# Mutational analysis of a minibinder against a Xylaria ricin B lectin domain-containing protein

Target, a ricin B lectin domain-containing protein from Xylaria: MPQNDPLDGAIVSFINYGTGTALDLSEGSSRNETPIIGYKFHGHTNQQWRLQRVDSSTVWPTWKLINVASATVVDLYGGGSNNGNPIIGQVNQADNMNQLWYLVSADPLGRVVKIQNIRTGTYVNLLDGSVADGTKVTGYAGSVQDKNSHQLWRVLHIN

Starting minibinder, 63 residues: DEIDNLSDEEYEKLAKKLAKEAKEKSKAAGGDPFAQFPPPPAKDKKSQREHIEYLREFLKYFE

The predicted pose of the binder on its target:
């Protein structure tokens, strides 16, 4: 059954709610294992993510987050569930749950999200909530209702 | 308690109902039309309870 989701194909930036820095693919590199980092928002394509709806075994929408600069995707390295697990840019791979995410509304108006891996349940987390350019983004434990700003991302719709 | 006694089918129906209602109320209040309220990945009763409570808390915002 086809799924018609207006968010499918949308381009967004994710702006950390605590720091105002953006989810950034380091230098827009297409190399596998390229770090995903926090970086001052500038709006170039390495901070822009195309949302691709993916059919999955769950009844809830799941997403690949495709970097506009590189065409690689957000990947939870090795599918690891430990706090601090690297989050990287990686070649897009069919049927790889490390690359599949829920966008979980963190406020009733859906303007801020947590980005949760569908297998591990861990979240895209700005390490220590640091504002510094180049701050690592990692997997980290959390909950849908916590107010941990390290895991809260404002969705900025790019036309 | 009430949530812990739901079958998986009953949980799915309740979660879908509450998520639809939360999305409709958010849209009516000027929220992002693509707000999404998926469950956590684990399917145990604790995870199901957390999901329902999360949805109900958001619905209370609109009361």
């Amino acid at each position: 059954m086809p799924q018609n989701d207006p968010l499918d194909g949308a381009i967004v930036s994710f702006i950390n709610y605590g720091t105002g820095t953006a989810l950034d693919l380091s230098e827009g590199s297409s190399r596998n294992e390229t770090p995903i980092i926090g970086y001052k928002f500038h709006g170039h394509t390495n901070q822009q993510w195309r949302l691709q709806r993916v059919d999955s075994s769950t009844v809830w929408p799941t997403w690949k987050l495709i970097n506009v600069a590189s065409a690689t995707v957000v990947d939870l390295y090795g599918g690891g569930s430990n706090n601090g697990n690297p989050i990287i840019g990686q070649v897009n791979q069919a049927d790889n749950m490390n690359q599949l995410w829920y966008l979980v509304s963190a406020d009733p108006l859906g303007r801020v999200v947590k980005i949760q891996n569908i297998r591990t349940g861990t979240y895209v987390n700005l390490l220590d909530g640091s504002v510094a350019d180049g701050t690592k983004v990692t997997g980290y434990a959390g909950s849908v209702q916590d107010k941990n700003s390290h895991q809260l991302w404002r969705v900025l719709h790019i036309n | 308690d009430e949530i812990d006694n739901l079958s998986d089918e009953e949980y799915e129906k309740l979660a879908k109902k509450l998520a639809k209602e939360a999305k409709e109320k958010s849209k009516a209040a000027g929220g992002d039309p693509f707000a999404q309220f998926p469950p956590p990945p684990a399917k145990d009763k604790k995870s199901q309870r957390e999901h329902i409570e999360y949805l109900r808390e958001f619905l209370k915002y609109f009361e």

The binder has two helices joined by a long loop. Helix 1 rests against target Val59 and Trp60, while helix 2 covers the target segment from Val104 to Leu109 and reaches Val144 and Gln145. The loop crosses the site, making backbone hydrogen bonds with target Ser105 and Leu109.

All structures and binding changes described here are computed by a model rather than measured. Each variant is made from the working design, the best sequence up to that point, and is compared with it.

## Helix 2 and the target's Pro108 loop

Variant 1 combines E50D, F58W and F62M. Binder Glu50 grazes target Gln145, Phe58 lies along target Ser105 to Pro108, and Phe62 covers target Pro108 and Leu109. The variant is predicted to be a much weaker binder than the starting design. No reliable bound structure emerges, so contacts cannot explain the loss or assign it to one mutation.

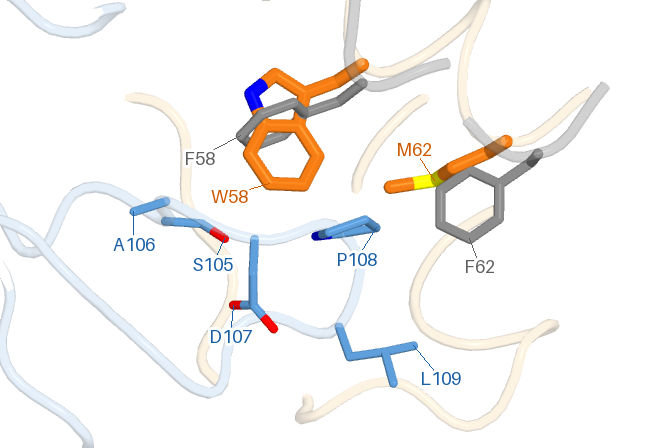
F58W and F62M beside target Ser105 to Leu109, with old side chains in gray, new ones in orange and target residues in blue. Throughout, dashed lines are the polar contacts of just the one model drawn; the text goes by what most predictions agree on, which may be fewer bonds.

Variant 2, Y61W, enlarges a binder ring that rests on target Pro108 and Leu109. Our model suggests that it has little effect on recognition, and Tyr61 stays. Tryptophan meets the same target residues, so the larger ring apparently adds nothing useful.

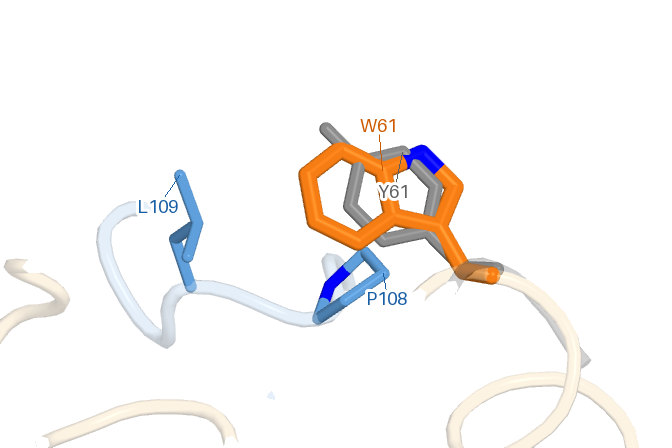
Y61W beside target Pro108 and Leu109.

## The binder loop and its flanking helices

Variant 3, P39G, removes a loop proline that lies against target Trp60. In simulations of the complex, it binds far more favorably and becomes the working design. Gly39 only brushes target Trp60 and Tyr102, and binder Glu12 replaces Lys16 against target Val59. These contacts do not readily explain the gain; glycine may let the backbone settle into a shape that proline forbids.

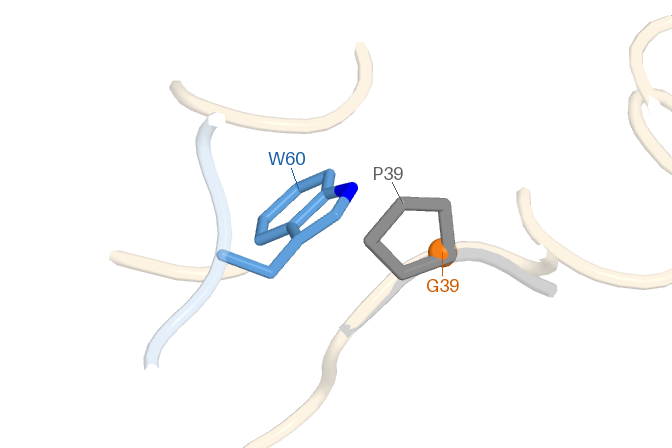
P39G beside target Trp60.

Variant 4, A35M, lengthens a side chain in marginal contact with target Ser105, Leu109 and Gly110. It is predicted to be a weaker binder than the working design. Met35 sits against target Ser105, Pro108 and Gly110, but binder Phe37 loses target Ser105, and binder Tyr61 loses target Leu109. The methionine probably makes room for itself at its neighbors' expense.

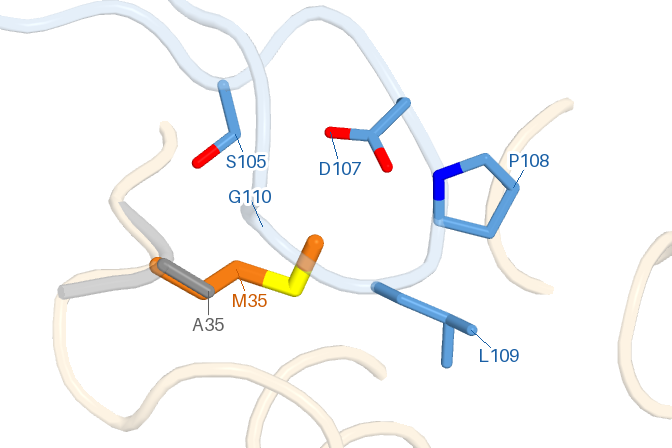
A35M with target Ser105 and Asp107 to Gly110.

Variant 5 carries K23E, G39L and Y54K. Binder Lys23 has no lasting target contact, and Gly39 skims target Trp60 and Tyr102. Binder Tyr54 hydrogen-bonds to the target Ser105 backbone and rests on target Val144 and Gln145. Our model suggests that the combination hinders recognition. Leu39 gains a backbone hydrogen bond to target Trp60, while Lys54 keeps the tyrosine's partners except Gln145. Loss of either the ring or the glycine could be responsible.

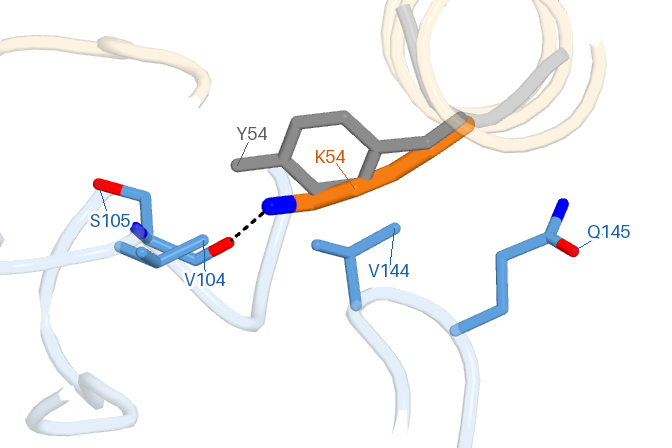
Y54K among target Val104, Ser105, Val144 and Gln145.

Variant 6, P40K, replaces a proline that makes no persistent contact with the target. In simulations, it binds far less favorably than the working design. Lys40 reaches target Tyr102 and makes a backbone hydrogen bond to target Gln116, but binder Pro38 and Pro41 lose target Tyr102 and Ile118, respectively. Pro40 probably serves to hold these neighbors in position.

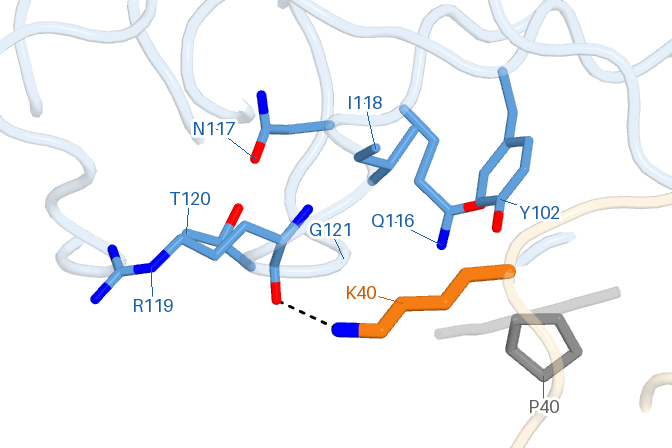
P40K near target Tyr102 and Gln116 to Gly121.

Variant 7 combines Q36D, P38M and F58I. Binder Gln36 lies against target Pro61 and Trp63 and hydrogen-bonds with target Asp5, Trp63 and Ser105. Binder Pro38 nestles among target Trp60, Tyr102 and Val104, and binder Phe58 covers target Ala106 to Pro108. The variant is predicted to be a much weaker binder. On the target, Asp36 retains only Ser105, Met38 only Trp60, and Ile58 both Asp107 and Pro108. Aspartate may be too short and methionine a poor match for the proline's niche, although the effects are not separated.

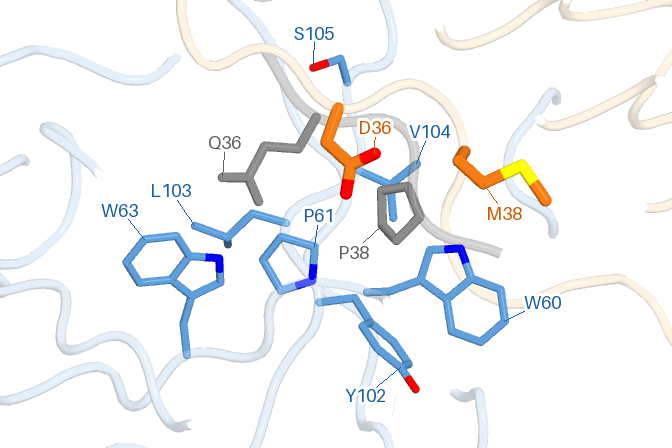
Q36D and P38M with target Trp60, Pro61, Trp63 and Tyr102 to Ser105.

## Around target Leu109 and Trp60

Variant 8, F62P, replaces the ring at the end of helix 2 that covers target Pro108 and Leu109. Our model suggests that it severely hinders recognition. Pro62 makes no stable target contact, and binder Tyr61 also loses target Leu109. Proline likely both removes hydrophobic cover and distorts the end of the helix.

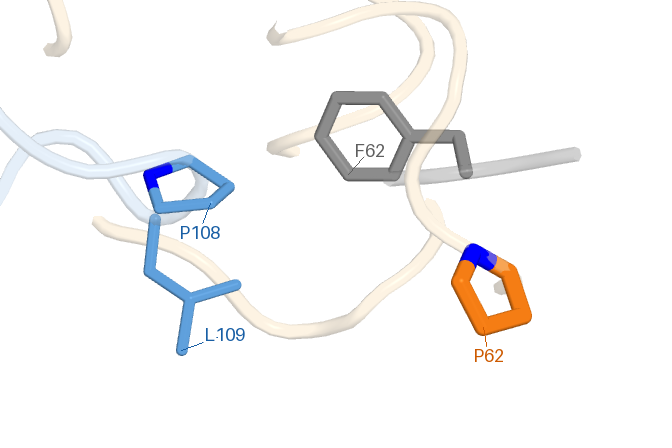
F62P beside target Pro108 and Leu109.

Variant 9 carries D32K, P38L and E50R. Binder Asp32 pairs its backbone with target Leu109, touches target Gly110 and Arg111, and hydrogen-bonds to target His157. Binder Pro38 meets target Trp60, Tyr102 and Val104, while Glu50 skirts target Ser143 to Gln145. In simulations, the variant binds far less favorably. Lys32 keeps the backbone pairing but loses the histidine hydrogen bond, Leu38 shifts to target Ser105, and Arg50 stays peripheral. The vacated proline niche and a positive charge near target Arg111 are both plausible causes.

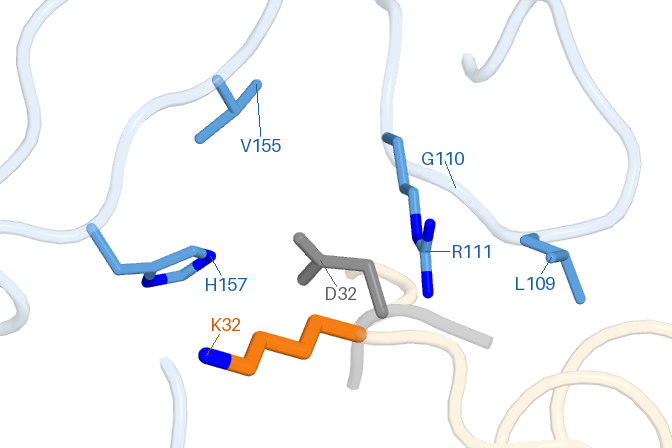
D32K among target Leu109 to Arg111, Val155 and His157.

Variant 10, A15W, puts a large ring where a helix 1 alanine meets target Trp60. It is predicted to be a much weaker binder than the working design. Trp15 still touches that tryptophan, but binder Pro38 loses target Trp60 and Tyr102, and binder Glu12 loses target Val59. The bulk probably prevents helix and loop from closing around target Trp60 together.

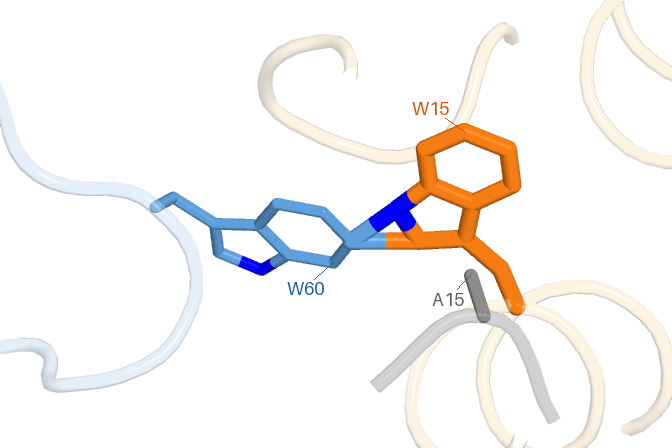
A15W beside target Trp60.

Variant 11 combines K16L, F34L and F58I. Binder Lys16 touches target Trp60, Phe34 occupies a hydrophobic patch of target Leu7, Leu51, Leu103 and Val113, and binder Phe58 covers target Ala106 to Pro108. Our model suggests that the set greatly enhances recognition, and all three mutations join P39G in the working design. Leu16 contacts both target Val59 and Trp60, Leu34 exchanges target Val113 for Val155, and Ile58 keeps target Asp107 and Pro108. Binder Glu57 also gains a hydrogen bond to target Gln145. Better aliphatic fit is a reasonable inference, but no single mutation can be credited.

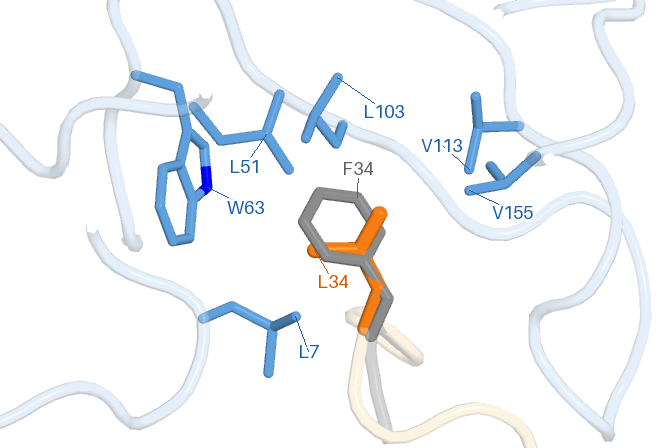
F34L among target Leu7, Leu51, Trp63, Leu103, Val113 and Val155.

## Polar residues near target Gln145 and Trp63

Variant 12 carries E12M, E53G and E57Q. Binder Glu12 rests on target Val59, Glu53 grazes target Gln145, and Glu57 hydrogen-bonds to that same glutamine. In simulations, the variant binds far less favorably than the working design. Met12 moves to target Trp60, Gln57 loses the hydrogen bond, and binder Pro41 leaves target Ile118 and Gly121. Glycine may also destabilize helix 2, but the share of each mutation is unknown.

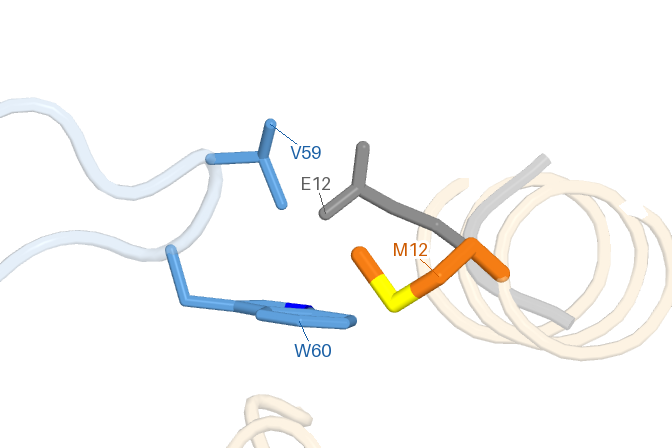
E12M beside target Val59 and Trp60.

Variant 13, E50K, reverses a charge in light contact with target Ser143 to Gln145. It is predicted to be about as effective a binder as the working design and is not retained. Lys50 only brushes target Gln145, suggesting that charge matters little at this edge.

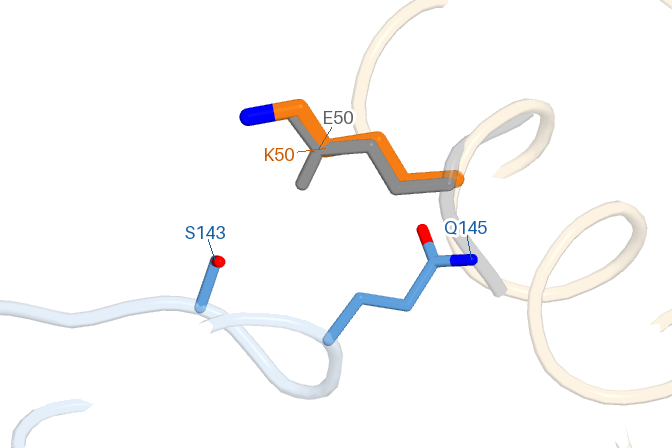
E50K near target Ser143 and Gln145.

Variant 14, Q36E, alters the residue that lies on target Pro61 and Trp63 and hydrogen-bonds with target Trp63 and Ser105. Our model suggests that recognition is essentially unaffected, and Gln36 stays. Glu36 preserves these contacts, although its charge lies near the like-charged target Asp5. Alongside the shorter aspartate of variant 7, this hints that reach matters more than charge here.

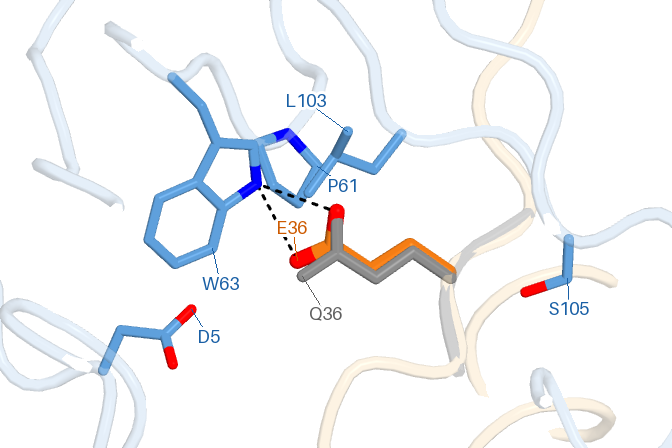
Q36E with target Asp5, Pro61, Trp63 and Ser105.

## The loop's path across the site and the helix edges

Variant 15 is G39L alone, at the glycine that skims target Trp60 and Tyr102. In simulations, it binds far less favorably. Leu39 presses on target Trp60 and makes a backbone hydrogen bond to it, but binder Glu12, Ala15 and Gly30 lose target Val59, Trp60 and Arg111, respectively. Since proline also fares worse than glycine, this position seems to need a flexible backbone or the absence of a side chain.

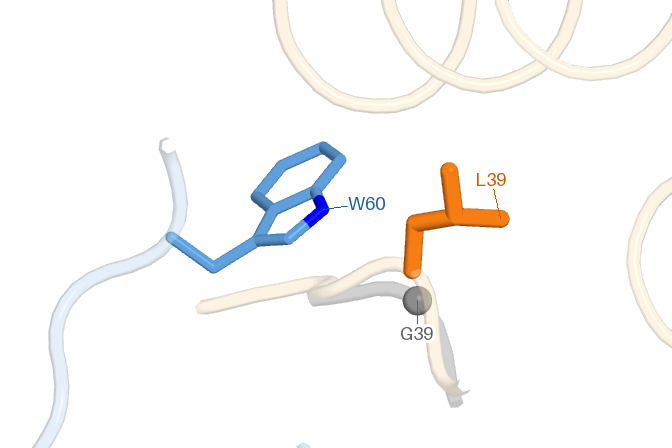
G39L beside target Trp60.

Variant 16 combines E12P, F37Y and E53Q. Binder Glu12 contacts target Val59, Phe37 rests on target Ser105, and Glu53 just reaches target Gln145. The variant is predicted to be a weaker binder than the working design. Tyr37 adds hydrogen bonds to the backbone of target Asp107 and Pro108, but Pro12 disengages, and binder Gln36 no longer lies against target Trp63. A proline in helix 1 may cost more than the new bonds return.

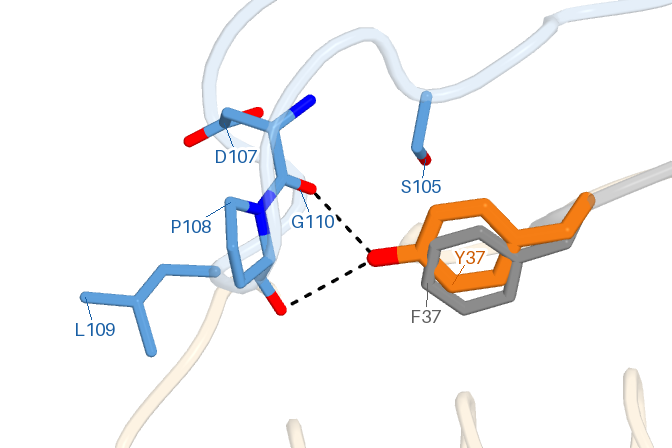
F37Y with target Ser105 and Asp107 to Gly110.

Variant 17 isolates E53Q, at the fringe of target Gln145. Our model suggests that it does not appreciably affect recognition, and Glu53 stays. Gln53 remains just as peripheral, which points to E12P, F37Y or both as the likely source of the loss in variant 16.

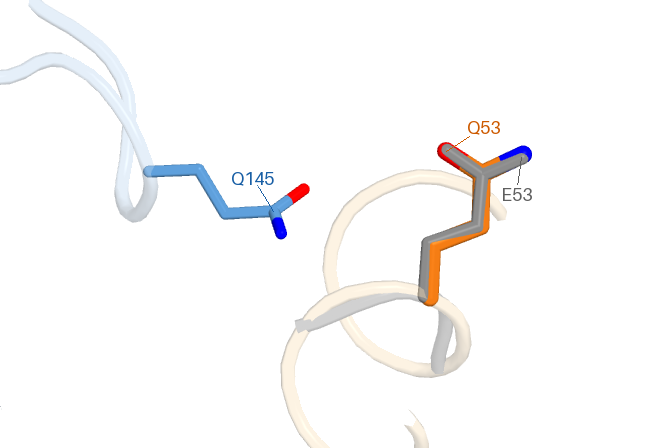
E53Q near target Gln145.

Variant 18 carries D32M, G39F and F62M. Binder Asp32 hydrogen-bonds with target Leu109 and His157, Gly39 lies lightly by target Trp60 and Tyr102, and Phe62 covers target Pro108 and Leu109. In simulations, the variant binds far less favorably. The model cannot place it with confidence, leaving no contacts to interpret. Variants 8 and 15 suggest that positions 62 and 39 are sensitive, but the cause here is unresolved.

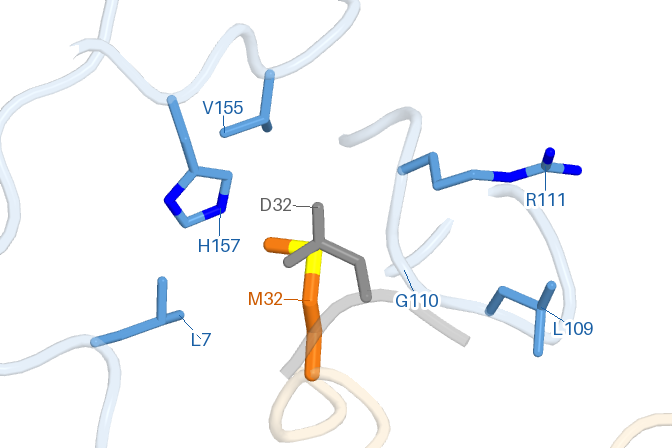
D32M among target Leu7, Leu109 to Arg111, Val155 and His157.

Variant 19, P40R, replaces a proline in glancing contact with target Gln116. It is predicted to be a weaker binder than the working design. Arg40 lies against target Tyr102, Thr120 and Gly121 and hydrogen-bonds to the target Arg119 backbone, while binder Pro41 loses target Ile118 and Gly121. As with lysine, the new contacts seem not to compensate for a change in loop shape.

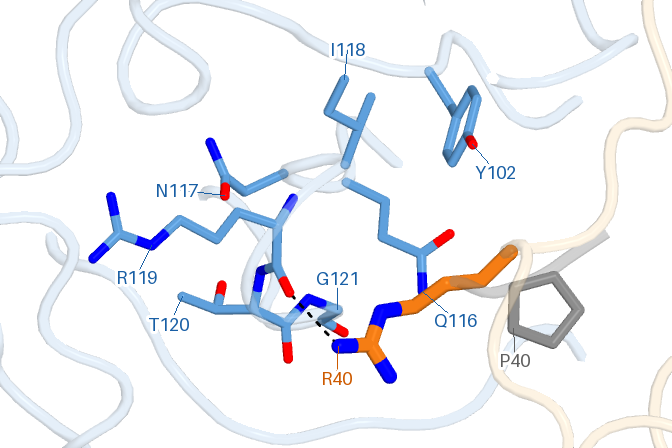
P40R near target Tyr102 and Gln116 to Gly121.

## The interface as a whole

The best design is variant 11, which carries K16L, F34L, P39G and F58I. It is predicted to bind far more strongly than the starting design, and its interface is modelled with confidence.

Final sequence: DEIDNLSDEEYEKLALKLAKEAKEKSKAAGGDPLAQFPGPPAKDKKSQREHIEYLREILKYFE

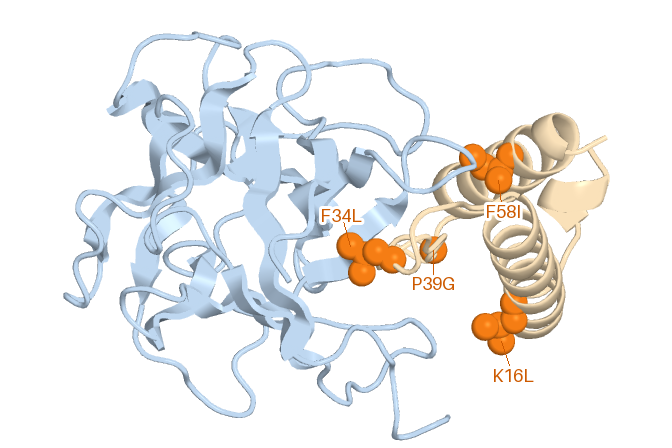
The final complex, with the target in pale blue, the binder in pale orange and the side chains that differ from the start as orange spheres.

The predictions favor a binder whose loop lies closely across the site. Binder Asp32 and Gln36 pair with the backbone of target Leu109 and Ser105 and hydrogen-bond to target His157 and Trp63; glutamate serves about equally at position 36. Binder Leu34 fills the hydrophobic patch around target Leu7, Leu51 and Leu103. At binder positions 38 to 41, Pro-Gly-Pro-Pro is favored, with the outer prolines resting on the target and the inner pair probably setting the shape.

In helix 1, the predictions favor a small residue at position 15 beside target Trp60. Binder Leu16 adds nonpolar contact there, though it is supported only jointly with Leu34 and Ile58. Helix 2 covers target Pro108 and Leu109 with hydrophobic side chains: isoleucine at 58, tyrosine or tryptophan at 61, and phenylalanine at 62. Binder Tyr54 and Glu57 engage target Gln145, while positions 50 and 53 tolerate the charge changes tested singly.

The predictions disfavor bulk at binder positions 15, 35 and 39, long basic residues at 40, and proline at 62. On this target, a new local contact is seldom expected to help if it displaces the contacts around it.